# Reading a nanobody interface one substitution at a time

The target was a protein annotated as DNA polymerase subunit beta from Candidatus Desantisbacteria, possibly a single domain of it. The site lay mainly along its N-terminal helices, bordered by part of another helix and a strand near the C-terminus.

Target sequence: MKDISIIKNENILEIVLEVAKKLENIFKNRLKNVILYGSYARGNYNKESDIDVMALVDISNEELSKYYGIVVDAIFDLEIEHGIIISVIKKNYQDYNKYLNILPFYKNVYNEGINIYGRN

Starting binder, a 116-residue nanobody (VHH): EVQLQASGGGLVQAGGSLRLSCAASRSLDNLLLMGWYRQAPGKQRELVASITLFGQLIYPDSVKGRFAISRDNAENTVYLQMNSLKPEDTAVYYCNTRLFRRGRFWGQGTQVTVSS

Predicted complex (target, then binder):
Amino acid sequence: MKDISIIKNENILEIVLEVAKKLENIFKNRLKNVILYGSYARGNYNKESDIDVMALVDISNEELSKYYGIVVDAIFDLEIEHGIIISVIKKNYQDYNKYLNILPFYKNVYNEGINIYGRN
Amino acid sequence: EVQLQASGGGLVQAGGSLRLSCAASRSLDNLLLMGWYRQAPGKQRELVASITLFGQLIYPDSVKGRFAISRDNAENTVYLQMNSLKPEDTAVYYCNTRLFRRGRFWGQGTQVTVSS
């Protein structure tokens, strides 16, 4: 994954750091990574593009489904403040690593993604 | 509100080193970003180094390998170690912080002058 220094737009850098802080407050030490992917990671975004974020968490995917509302609520204030849609997908850390070289979506996130939080 | 006090500038010969300090009035654990910028006469202010609340380090290519940013949370201070200084590093150096859900705060500048 690419290093955070690749993000040249300071406003985008600040938004993704704020997202990562909100996720850290929710998941604590179970949060393993926050990855920026999609158009903002590729650098080909426009004003209608969503900020796409993947949170890798040491929680089963079944249990993660219970966090949907909490995450949406925590992110909503940032969306209103910055006037941008922020899409957060939560995935189990072990499943991501297990299927990284098998599932095209995970492979794309790994190759183009920018690591915002956690070990690269 | 955050107050920033920058210090450590001075005159140094090319190839030399300086260490800048930026003391913050509040805990660095609550800061989103903290960094160093510089502005030479007639030029725009440019990023030199920054550190995120998660400890990630950001350097532009012009200083990578020569400059190192670090922080001391116990003293609420961020440092910029500048090595292998060149005349083109001559500028006023400013520290800056970005607070979560607030604006940016700038310290007063400290002059760095590198003689050939």

Residues are numbered sequentially along each chain, not by an antibody scheme. All structures and changes in binding were computed, and none was checked by experiment. Each trial modified the best design so far, called the baseline.

## Trial 1: R98K and R101G

Swapped into the starting design, R98K and R101G boosted predicted binding. In CDR3, Lys98 still lay against target Glu14 but lacked the arginine's salt bridge to it. Gly101 gave up a salt bridge to target Glu81, while also removing a positive charge from beside target Lys22. Relief of that repulsion may have helped, though neither substitution was tested alone. Both were carried forward.

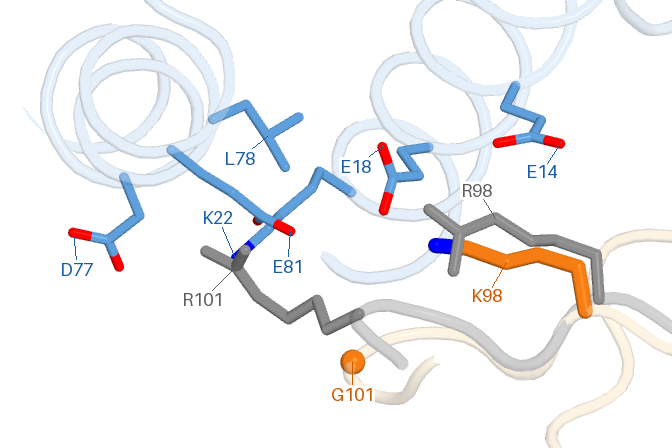
R98K and R101G near target Glu14, Lys22 and Glu81, with old side chains in gray, new ones in orange and target residues in blue. The close-ups each come from a single predicted structure, whose polar contacts are dashed; the text follows the consensus of the predictions, so the two can differ.

## Trial 2: F54D

Given F54D, predicted binding dropped sharply. Phe54 in CDR2 had rested on a hydrophobic patch formed by target Leu17, Ala20 and Tyr117, and the variant could not be placed reliably on the target. A small, charged side chain probably could not cover that patch and would be costly to bury there.

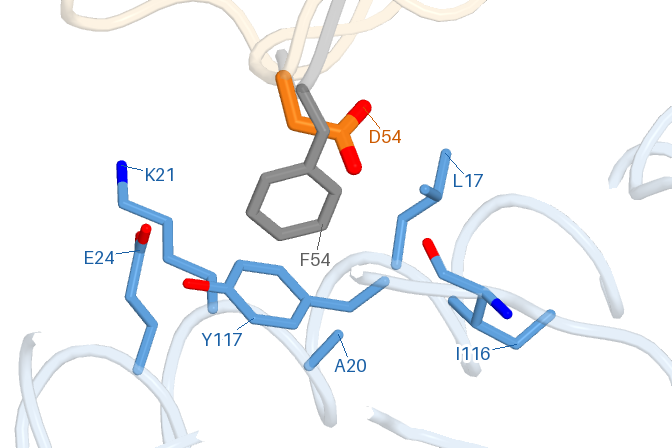
F54D laid onto the earlier pose, beside target Leu17, Ala20 and Tyr117.

## Trial 3: K98R and F100H

The K98R and F100H substitutions greatly reduced predicted affinity. Arg98 paired with target Glu10 instead of lying against Glu14, and His100 replaced the phenylalanine's packing on target Glu18, Lys21 and Lys22 with a hydrogen bond to Glu18. Binder Arg104 also lost its salt bridge to Glu14. The new polar contacts apparently did not repay these losses, but the blame could not be divided.

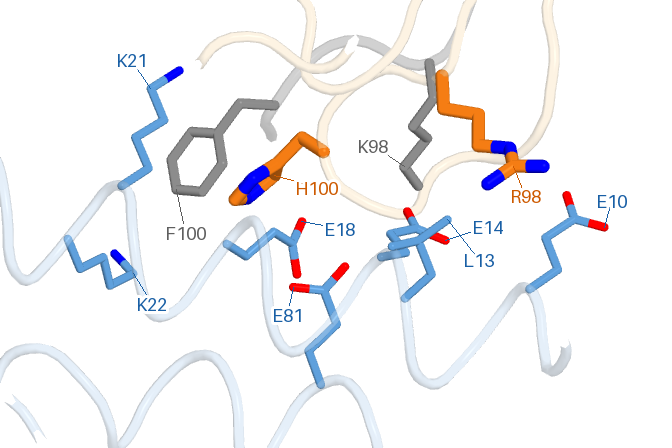
K98R and F100H with target Glu10, Glu14, Glu18, Lys21 and Lys22.

## Trial 4: F54W and R104N

F54W and R104N left the binder's modelled hold about as it was. Trp54 kept the hydrophobic patch and reached target Lys21 and Glu24, hydrogen bonding to the latter. Meanwhile, Asn104 in CDR3 lost the salt bridge to target Glu14, and binder Leu33 and Leu53 came off target Leu13 and Leu17, respectively. The larger ring seemed tolerated, although gains and losses may have cancelled. Neither substitution was kept.

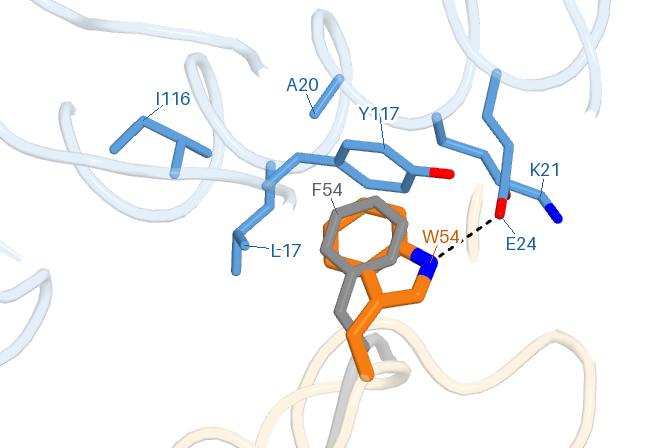
F54W among target Leu17, Ala20, Lys21, Glu24 and Tyr117.

## Trial 5: L32M and F100G

The pair evaluated was L32M and F100G, and the result was a looser predicted binder than the baseline. Met32 in CDR1 retained target Leu17 and Glu18 but lost Glu14. Gly100 surrendered the ring's packing on target Glu18, Lys21 and Lys22, and binder Arg104 lost its salt bridge. Thinner packing plausibly outweighed a new hydrogen bond from the binder's Gly101 backbone to Glu14.

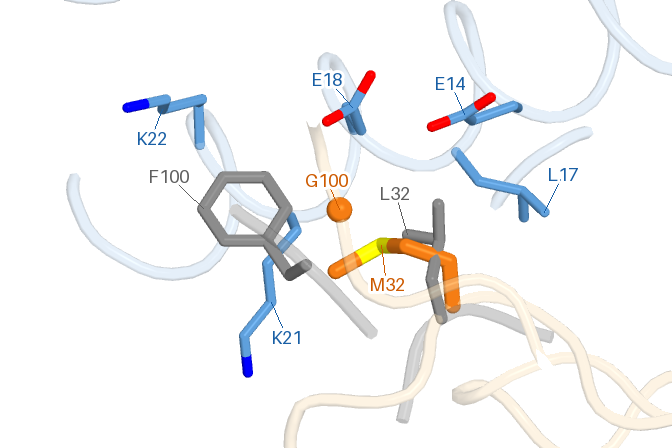
L32M and F100G beside target Glu14, Leu17, Glu18, Lys21 and Lys22.

## Trial 6: L53S

With L53S in place, the target was predicted to be engaged less well than by the baseline. Leu53 in CDR2 had leaned on target Leu17 and Lys21, whereas serine made no lasting contact. It was probably too short and polar to reach the leucine or the hydrocarbon stem of the lysine.

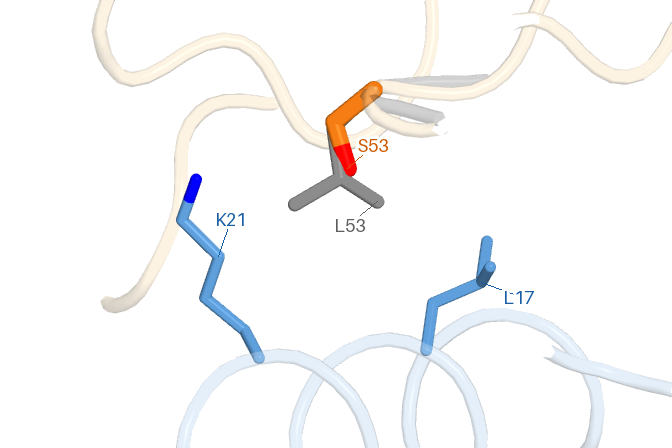
L53S opposite target Leu17 and Lys21.

## Trial 7: R104K

Introduced into the baseline, R104K did not appreciably alter predicted binding. Lys104 preserved the salt bridge to target Glu14 and added one to Glu10. The extra pairing brought no clear benefit, perhaps because surface charges are already well satisfied by water. Arg104 stayed in the baseline.

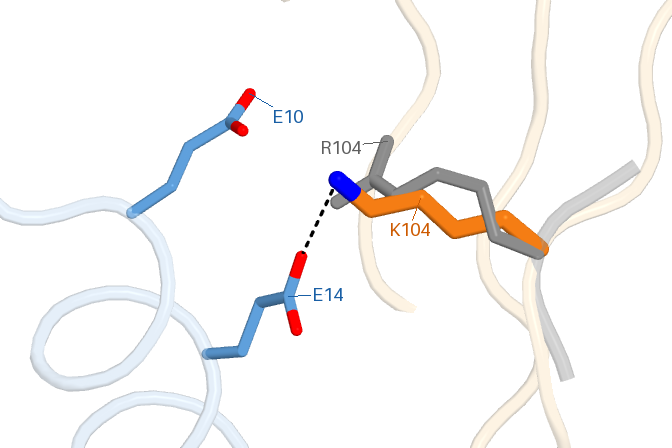
R104K with target Glu10 and Glu14.

## Trial 8: F100T

Predicted binding rose with F100T. The phenylalanine had spread over target Glu18, Lys21 and Lys22, while threonine hydrogen bonded to Lys21. A compact polar side chain may have suited this charged stretch of helix better than a large greasy ring. Histidine and glycine had appeared here in poorer designs, but each alongside another substitution. Thr100 joined the baseline.

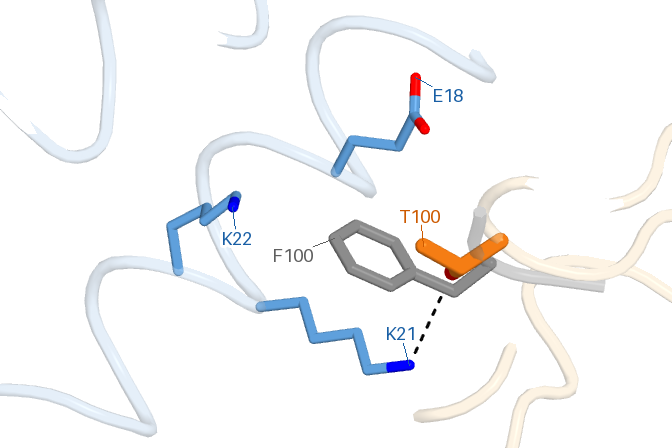
F100T facing target Glu18, Lys21 and Lys22.

## Trial 9: L32D and F54L

The L32D and F54L substitutions severely reduced predicted affinity, and no dependable pose emerged. Binder Leu32 had touched target Glu14, Leu17 and Glu18, so aspartate there might have been repelled by the glutamates. Leucine at 54 also removed the aromatic ring from the hydrophobic patch. Either could have been responsible.

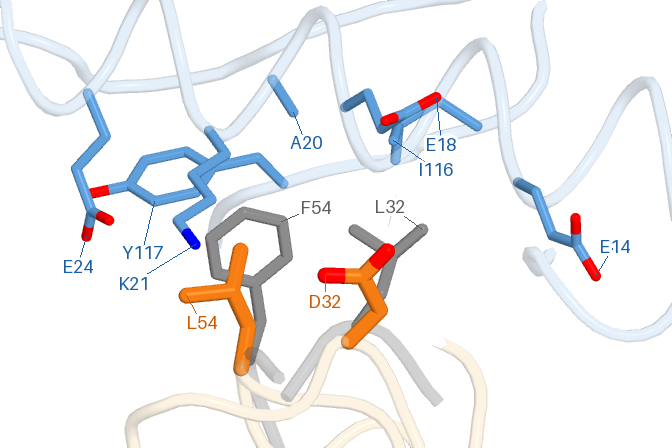
L32D and F54L laid onto the earlier pose, near target Glu14, Glu18, Ala20 and Tyr117.

## Trial 10: L31I and R104E

L31I and R104E left the modelled hold tighter than the baseline's. Position 31 in CDR1 made no persistent contact before or after, and Glu104 gave up the salt bridge to target Glu14, so direct contacts did not explain the gain.

Elsewhere in CDR3, Arg102 now hydrogen bonded to the backbone of target Glu81 and rested against His82, while Thr100 traded its bond to target Lys21 for packing on Glu18. The loop may have settled into a better arrangement. Both substitutions were carried forward, with their separate effects unknown.

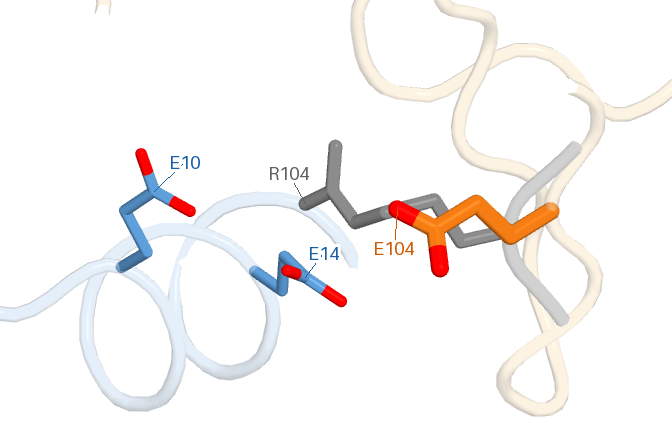
R104E near target Glu10 and Glu14.

## Trial 11: F54P and I58V

This trial evaluated F54P with I58V and gave a far looser predicted binder, with no trustworthy pose. In CDR2, Phe54 had covered the hydrophobic patch and Ile58 had met target Ile4 and Ser5. Proline removed the aromatic ring and may have distorted the loop, while valine shortened the reach of position 58.

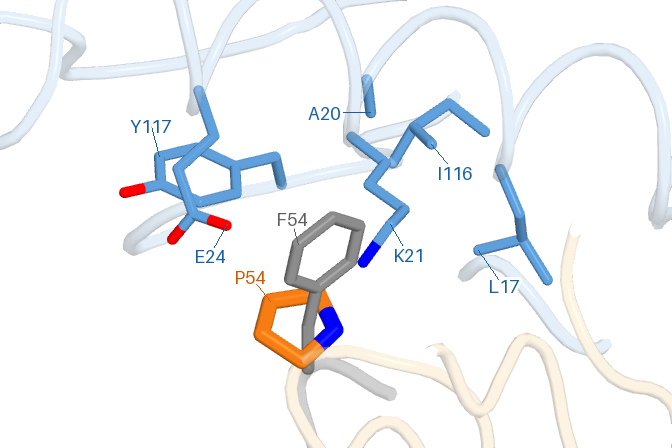
F54P laid onto the earlier pose, beside target Leu17, Ala20 and Tyr117.

## Trial 12: L32I and R102Y

With L32I and R102Y in place, modelled engagement of the target was worse. Ile32 touched target Leu17 and Glu18 just as leucine had, but Tyr102 let go of target Glu81 and His82. Binder Leu33 and Thr100 also lost packing, although Lys98 gained a salt bridge to target Glu10. Loss of the arginine's contacts was a likely cause, but it was not isolated.

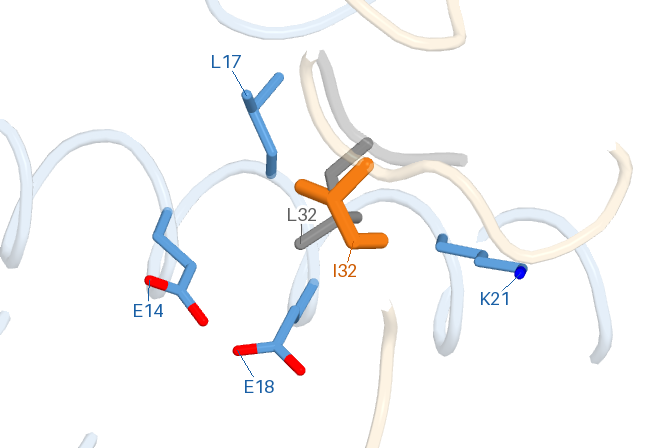
L32I against target Glu14, Leu17, Glu18 and Lys21.

## Trial 13: L53I and F54G

Swapped into the baseline, L53I and F54G badly impaired predicted binding. Gly54 only grazed target Tyr117 and Gly118, and Ile53 left target Leu17 to lie on Lys21 and Glu24. Farther away, binder Leu33 lost target Leu13, and framework Tyr37 lost target Glu10. Uncovering the hydrophobic patch seemed to unsettle the wider interface.

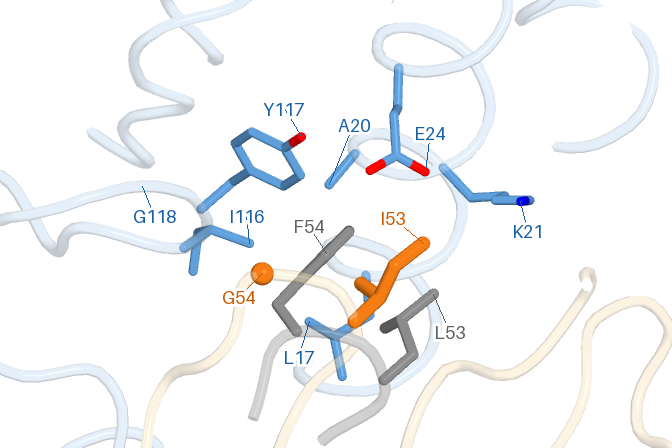
L53I and F54G with target Leu17, Lys21, Glu24, Tyr117 and Gly118.

## Trial 14: G101H

Given G101H, predicted binding stayed roughly level. Glycine had only brushed target Glu18 and Glu81, whereas histidine lay against Glu81 and hydrogen bonded to it. That contact may have merely offset the cost of displacing water or constraining the loop. Gly101 was retained.

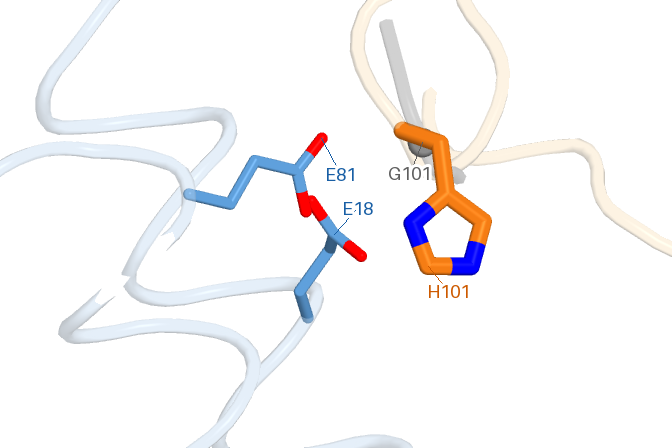
G101H near target Glu18 and Glu81.

## Trial 15: F54L and G101V

The F54L and G101V substitutions sharply reduced computed affinity, leaving no reliable pose to inspect. Gly101 had little contact to lose, although valine could have strained CDR3. This result shared Leu54 with trial 9, which suggested, without proving, that hydrophobicity alone could not replace the flat ring on target Leu17, Ala20 and Tyr117.

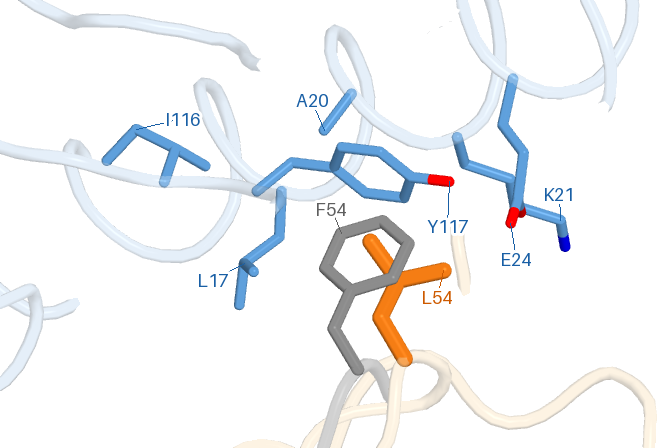
F54L beside target Leu17, Ala20 and Tyr117.

## Trial 16: F54Y

F54Y left the predicted hold far looser than the baseline's. The binder adopted a different pose, in which Tyr54 kept target Leu17 but exchanged Ala20 and Tyr117 for Glu18 and Lys21. Since tryptophan had been accommodated, bulk alone was an unlikely cause. More plausibly, a hydroxyl at the ring's tip fitted poorly where phenylalanine had sat.

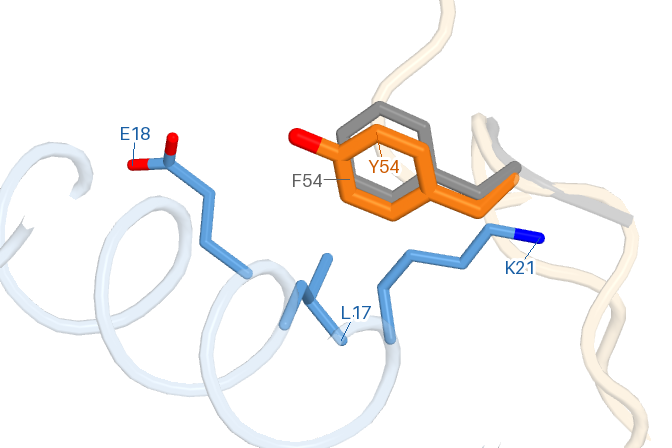
F54Y with the old binder laid onto the new pose, near target Leu17, Glu18 and Lys21.

## Trial 17: Q56N and G101R

Under evaluation were Q56N and G101R, which produced a much looser predicted binder. Gln56 in CDR2 had hydrogen bonded to the backbone of target Asn115 and Ile116. Asparagine, a methylene shorter, still touched target Ile4 but apparently could not reach that strand. Arg101 hardly met the target and did not recover its original salt bridge, while binder Tyr37 and Thr100 lost packing. Both substitutions may have contributed.

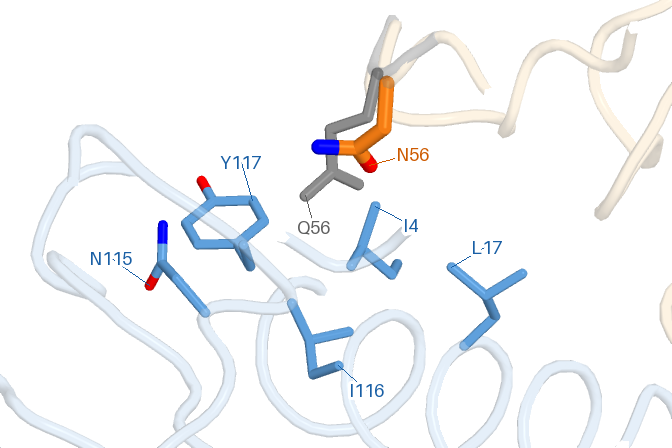
Q56N with target Ile4, Asn115, Ile116 and Tyr117.

## Trial 18: K98Y

With K98Y in place, the target was predicted to be engaged far less well. Tyr98 still lay on target Glu14, but binder Thr100 lost target Glu18, and binder Arg102 lost Glu81 and His82. Binder Glu104 also came close to the like-charged target Glu10. The bulky, neutral ring may have displaced CDR3 while removing a useful positive charge among acidic residues.

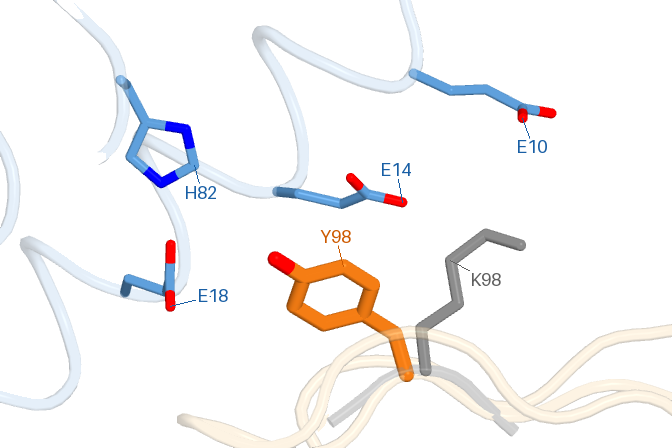
K98Y with target Glu10, Glu14, Glu18 and His82.

## Trial 19: L32S and R102V

Placed in the baseline, L32S and R102V strongly impaired predicted binding. Ser32 lost the leucine's packing on target Leu17 and Glu18, and Val102 only skimmed target Glu81, without the arginine's hydrogen bond or its contact with His82. Binder Lys98 shifted from target Glu14 to Glu10. Weakening the contacts of CDR1 and CDR3 together probably accounted for the size of the drop.

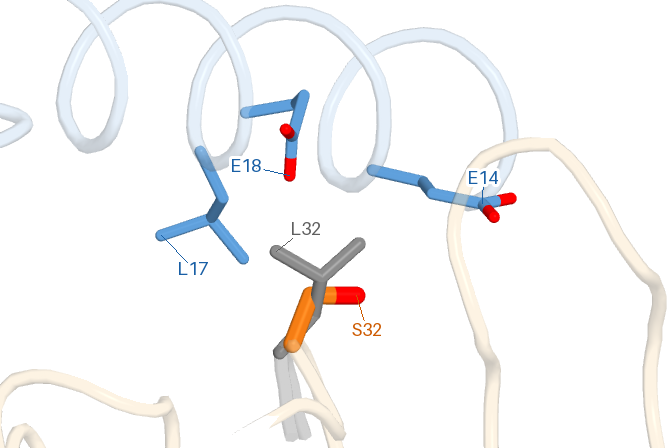
L32S opposite target Glu14, Leu17 and Glu18.

## What this target wanted from a binder

The best design came from trial 10. It carried L31I, R98K, F100T, R101G and R104E, and was predicted to bind far better than the start, through a confidently modelled interface.

Final sequence: EVQLQASGGGLVQAGGSLRLSCAASRSLDNILLMGWYRQAPGKQRELVASITLFGQLIYPDSVKGRFAISRDNAENTVYLQMNSLKPEDTAVYYCNTKLTGRGEFWGQGTQVTVSS

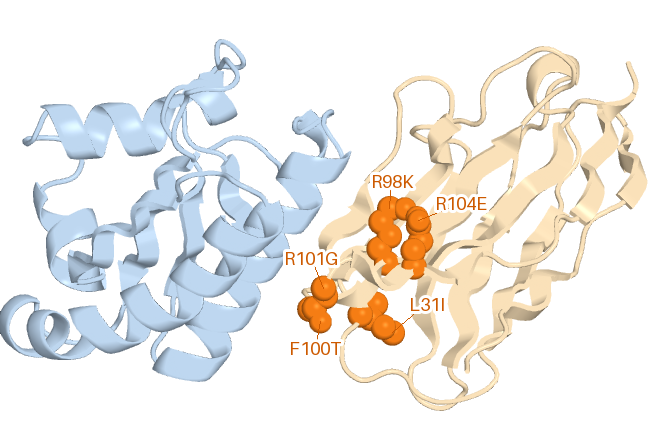
The whole final complex, with the target in pale blue, the binder in pale orange and side chains that differ from the start as orange spheres.

The predictions favored a hydrophobic center, with binder Leu32, Leu33, Thr52, Leu53 and Phe54 gathered around target Leu17. Position 53 appeared to need a sizeable nonpolar side chain, and position 54 an aromatic ring without a hydroxyl: phenylalanine, or possibly tryptophan. Around that center, the best model had binder Gln56 reaching the backbone of the target's strand, Ile58 against target Ile4 and Ser5, and Tyr37 hydrogen bonded to target Glu10.

Along the target's charged surface, the predictions favored a CDR3 with lysine at 98, threonine at 100 and arginine at 102. Position 101 accepted glycine or histidine, and position 104 did not need a positive charge.

They disfavored aspartate or tyrosine at 54, serine at 53 and tyrosine at 98. On the weaker evidence of paired substitutions, they also argued against other nonaromatic residues at 54, small polar residues at 32, a shorter side chain at 56 and replacing Arg102. Extra salt bridges or hydrogen bonds at the rim did not reliably improve predicted binding.